Interviewer: A loop tryptophan stands out at this site on a probable ferredoxin from Blastopirellula. The target sequence is MPNWVRVAAISEVPADGGLERVVAGRIIGLFCVDDRYFAIDGICAHQGGPVGKGGICGAIVTCPWHGWQYDVTSGKHELSEIRQQTFPVERRGDDLFVDMEERS

The starting nanobody, numbered sequentially along its chain, is QVQLVESGGGSVQAGGSLRLSCAASGYTISDLSFGWFRQAPGKEREGVAALIGIFGYPYYADSVKGRFTVSLDNAKNTVYLQMNSLKPEDTALYYCAAHEGFGGRLFVPDFYDYWGQGTQVTVSA

Designer: Every structure and outcome here is computed, with nothing measured.

Interviewer: Take G to K at position 104, in the binder's CDR3.

Designer: The glycine backbone hydrogen-bonds to target I27 and D41. The swap is expected to reduce affinity. No reliable pose emerges, perhaps because a long, charged side chain fits poorly here.

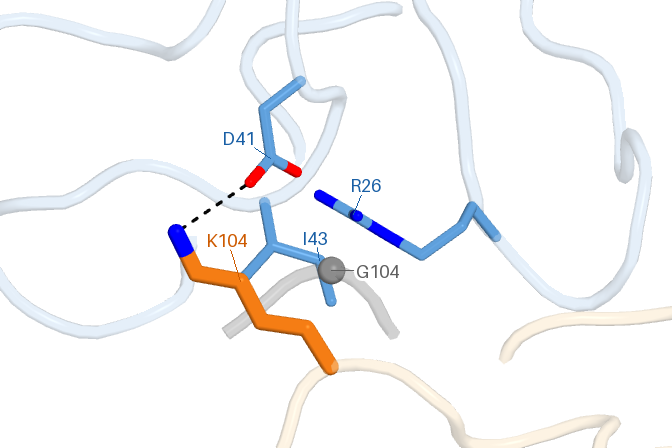
G to K at position 104 near target R26, D41 and I43, with the old side chain gray, the new orange and target residues blue. Dashes in these pictures mark polar contacts in a single prediction; the description keeps to bonds found in a majority of the models.

Interviewer: And G to N at position 104?

Designer: Against the same glycine, it is expected to enhance affinity, and becomes the current lead. Asparagine keeps the I27 backbone bond, hydrogen-bonds to target R26 and D41, and rests against all three and I43. A compact, neutral amide probably suits this mix of charges.

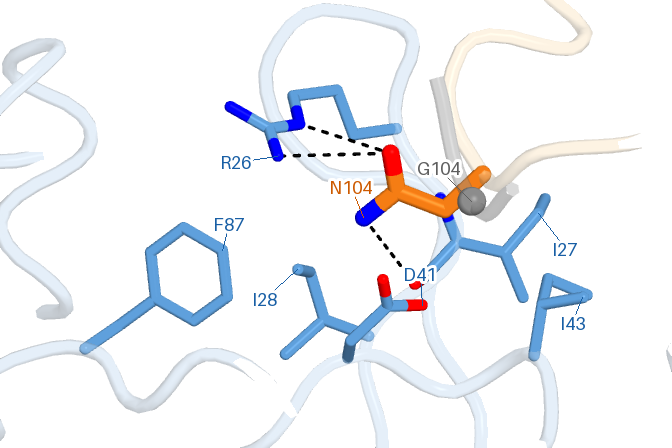
G to N at position 104, with target R26, I27, D41 and I43.

Interviewer: What about F to G at position 102?

Designer: This CDR3 ring lies against target I43, Q47 and G48. Removing it is expected to hurt badly. The mutant cannot be placed confidently, which suggests the ring helps seat the loop.

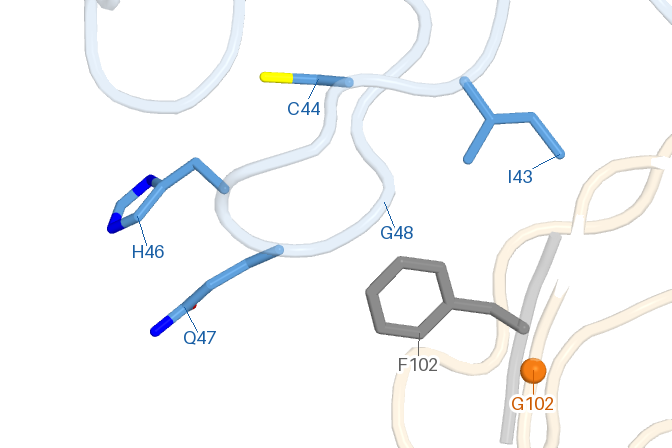
F to G at position 102, with target I43, Q47 and G48.

Interviewer: N to D at position 104?

Designer: The amide hydrogen-bonds to target R26 and D41. This swap is expected to reduce affinity sharply, and the pose is uncertain. Aspartate is similar in size, but its side chain cannot donate a hydrogen bond and would likely repel D41.

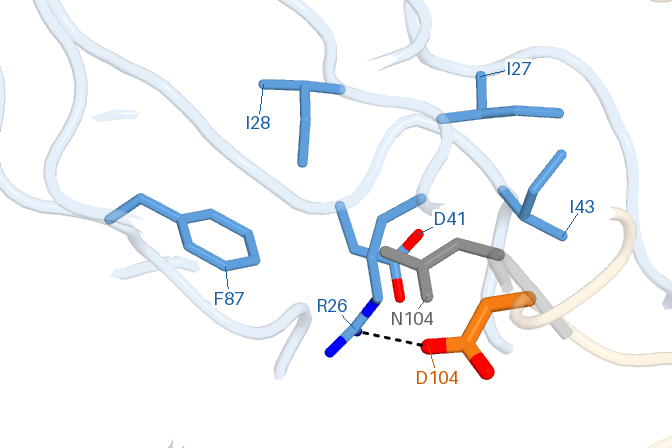
N to D at position 104, with target R26, I27 and D41.

Interviewer: Over in CDR2, Y to W at position 59?

Designer: The tyrosine touches target E20, I27 and I43. Tryptophan is expected to hurt. It yields no dependable pose, so crowding by the larger ring is only a guess.

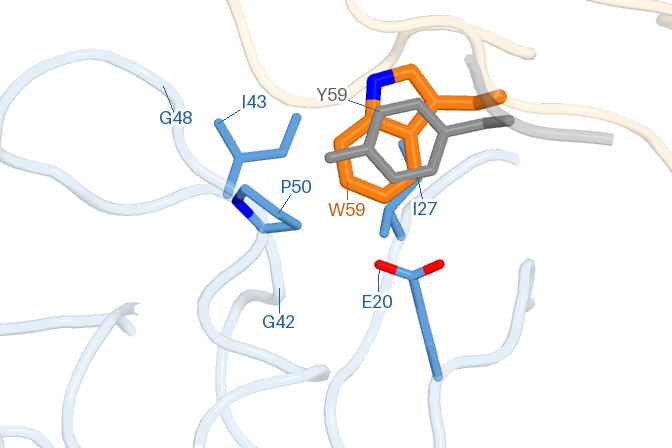
Y to W at position 59, with target E20, I27 and I43.

Interviewer: How does F to G at position 55 fare?

Designer: That CDR2 phenylalanine leans on the target's tryptophan, W65. The swap is expected to enhance affinity greatly, so the current lead now carries G55 alongside N104. Glycine only grazes W65, and the contacts don't explain the gain. Its flexibility may let the loop settle better.

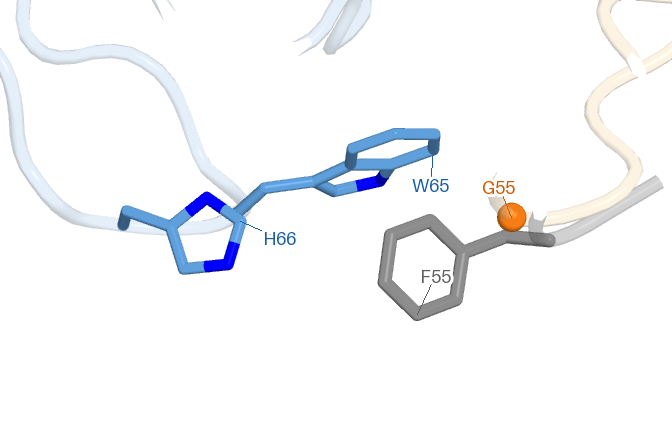
F to G at position 55, with target W65 and H66.

Interviewer: G to S at position 103?

Designer: This CDR3 glycine just brushes target I43. Predicted affinity is essentially unchanged, and the current lead stays. Serine makes equally faint contact, so it probably has little to offer, though binder N104 regains a hydrogen bond to target R26 that the current lead lacks.

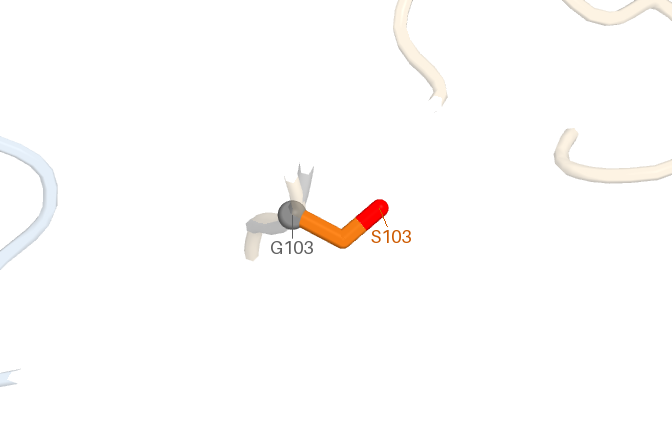
G to S at position 103, with no target residue near enough to draw.

Interviewer: F to Y at position 107?

Designer: The CDR3 ring covers target V22, G25 and I27, while its backbone hydrogen-bonds to G25. Tyrosine is expected to hurt severely. No trustworthy pose results; the added hydroxyl may lack room or a partner on this nonpolar patch.

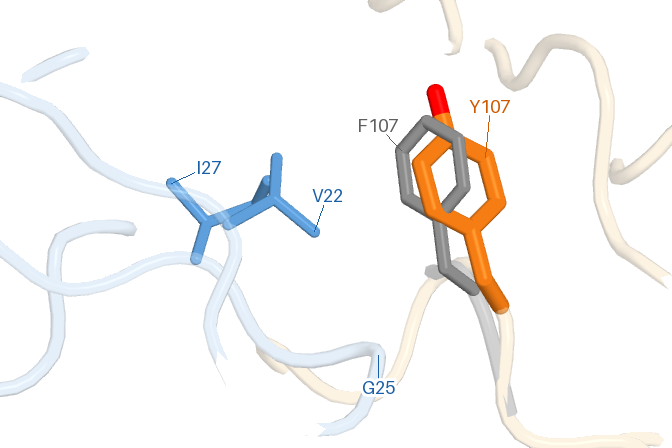
F to Y at position 107, with target V22, G25 and I27.

Interviewer: Suppose we swap N to R at position 104.

Designer: Asparagine nestles among target R26, I27, D41 and I43, hydrogen-bonding to D41 and the I27 backbone. Arginine is expected to reduce affinity steeply, with the pose unresolved. It could in principle pair with D41, but is probably too long and may repel R26.

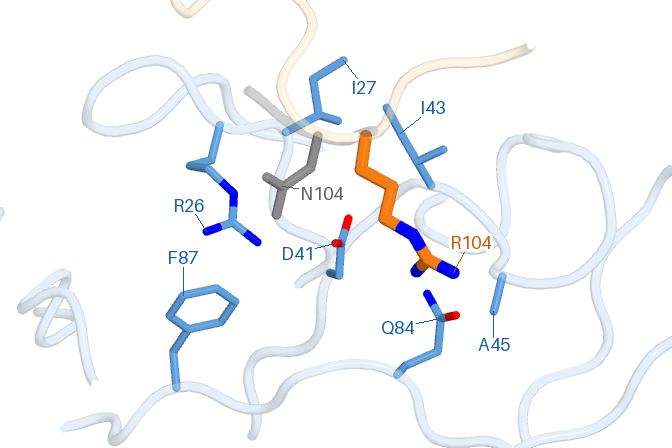
N to R at position 104, with target R26, I27, D41 and I43.

Interviewer: Y to F at position 59?

Designer: Tyrosine again meets target E20, I27 and I43. Dropping its hydroxyl is expected to hurt. Phenylalanine touches the same residues, and binder N104 even gains a hydrogen bond to target R26, so the contacts leave this loss unexplained.

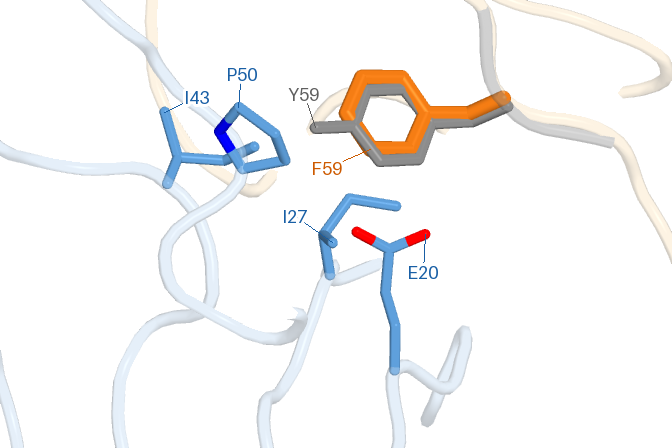
Y to F at position 59, with target E20, I27 and I43.

Interviewer: And F to I at position 102?

Designer: In the current lead, the ring spans target I43, A45, Q47 and G48. Isoleucine is expected to reduce affinity. It keeps only Q47 and G48, although binder N104 adds a bond to the target I27 backbone. A branched chain apparently covers less than a flat ring.

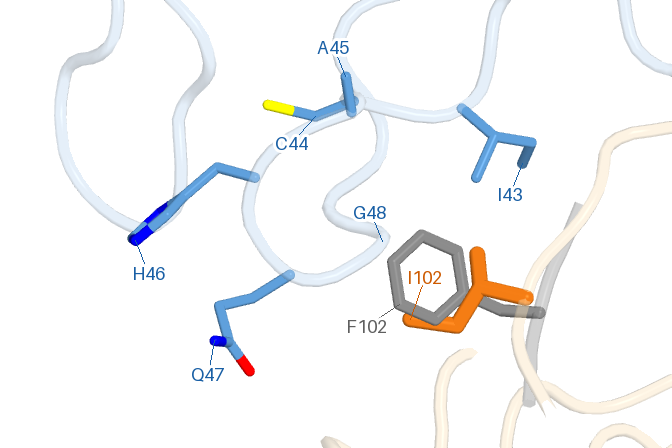
F to I at position 102, with target I43, A45, Q47 and G48.

Interviewer: What of R to V at position 105?

Designer: This CDR3 arginine lies along target R26, despite their shared positive charge. The swap is expected to hurt considerably. The mutant has no convincing pose. Arginine's long side chain may provide contact that outweighs the repulsion, or branched valine may strain the loop.

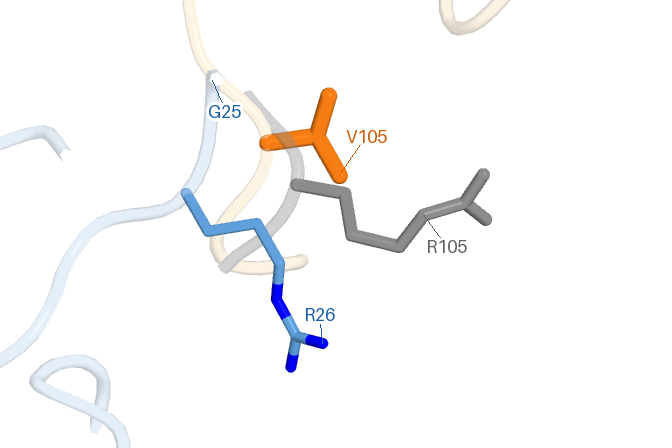
R to V at position 105, with target G25 and R26.

Interviewer: F to N at position 102?

Designer: It replaces the ring over target I43, A45, Q47 and G48, and is expected to hurt. Asparagine reaches only G48, and binder I52 loses touch with target I43. The amide seems too small and polar for the job.

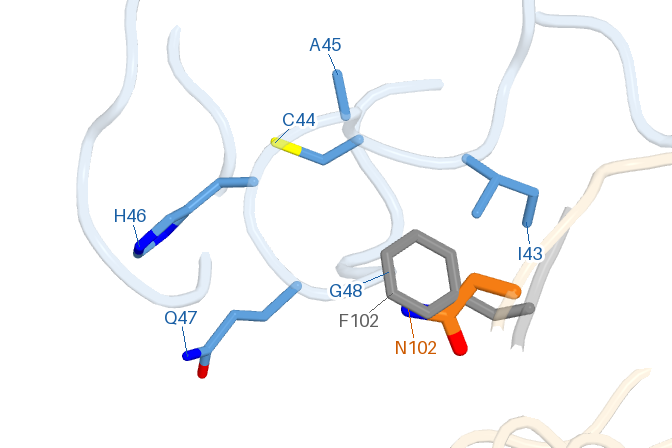
F to N at position 102, with target I43, A45, Q47 and G48.

Interviewer: Y to S at position 57?

Designer: This CDR2 tyrosine sits against target P50, K53 and W65, and hydrogen-bonds to K53. Serine is expected to reduce affinity. It merely skims P50 and W65 and loses the bond, presumably because its hydroxyl cannot reach as far.

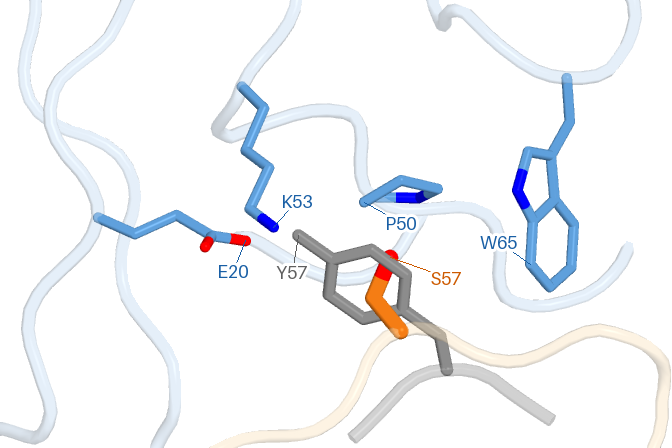
Y to S at position 57, with target P50, K53 and W65.

Interviewer: F to M at position 102?

Designer: Phenylalanine has that same footprint, target I43, A45, Q47 and G48. Methionine is expected to hurt. It retains just Q47, and extra hydrogen bonds from binder N104 to target R26 and I27 don't compensate. Hydrophobicity alone seems insufficient without the ring's breadth.

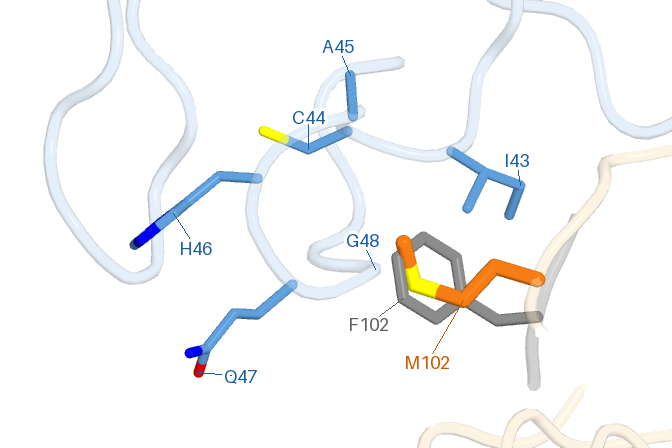
F to M at position 102, with target I43, A45, Q47 and G48.

Interviewer: L to F at position 106?

Designer: The CDR3 leucine contacts target I27, and its backbone hydrogen-bonds to G25. Phenylalanine is expected to reduce affinity drastically. Its placement is uncertain, but a bulkier ring might push the paired backbones apart.

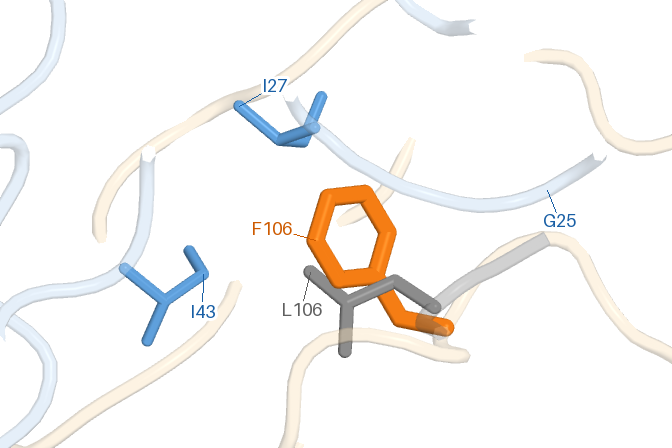
L to F at position 106, with target G25, I27 and I43.

Interviewer: Which design comes out best overall?

Designer: The mutant combining G to N at position 104 with F to G at position 55. It is expected to enhance affinity greatly over the start, though its predicted interface is only moderately confident. Its sequence is QVQLVESGGGSVQAGGSLRLSCAASGYTISDLSFGWFRQAPGKEREGVAALIGIGGYPYYADSVKGRFTVSLDNAKNTVYLQMNSLKPEDTALYYCAAHEGFGNRLFVPDFYDYWGQGTQVTVSA

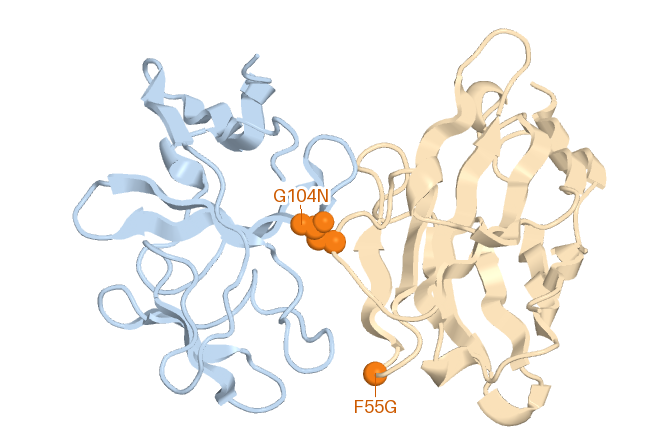
The final complex, target pale blue and binder pale orange, with the changed positions 55 and 104 as orange spheres.

Interviewer: So what does this target want from a binder?

Designer: The predictions favor a CDR3 whose backbone pairs with target G25 and I27. They favor a small, neutral amide at binder position 104 beside target D41, and a broad phenylalanine ring at 102 over the target loop around Q47. Arginine at 105, leucine at 106 and phenylalanine at 107 complete that surface. In CDR2, they favor tyrosines at 57 and 59, and glycine over phenylalanine at 55.

They argue against charge at 104, smaller or nonaromatic side chains at 102, shortening 57 or 105, extra bulk at 59 or 106, and either adding a hydroxyl at 107 or removing one at 59.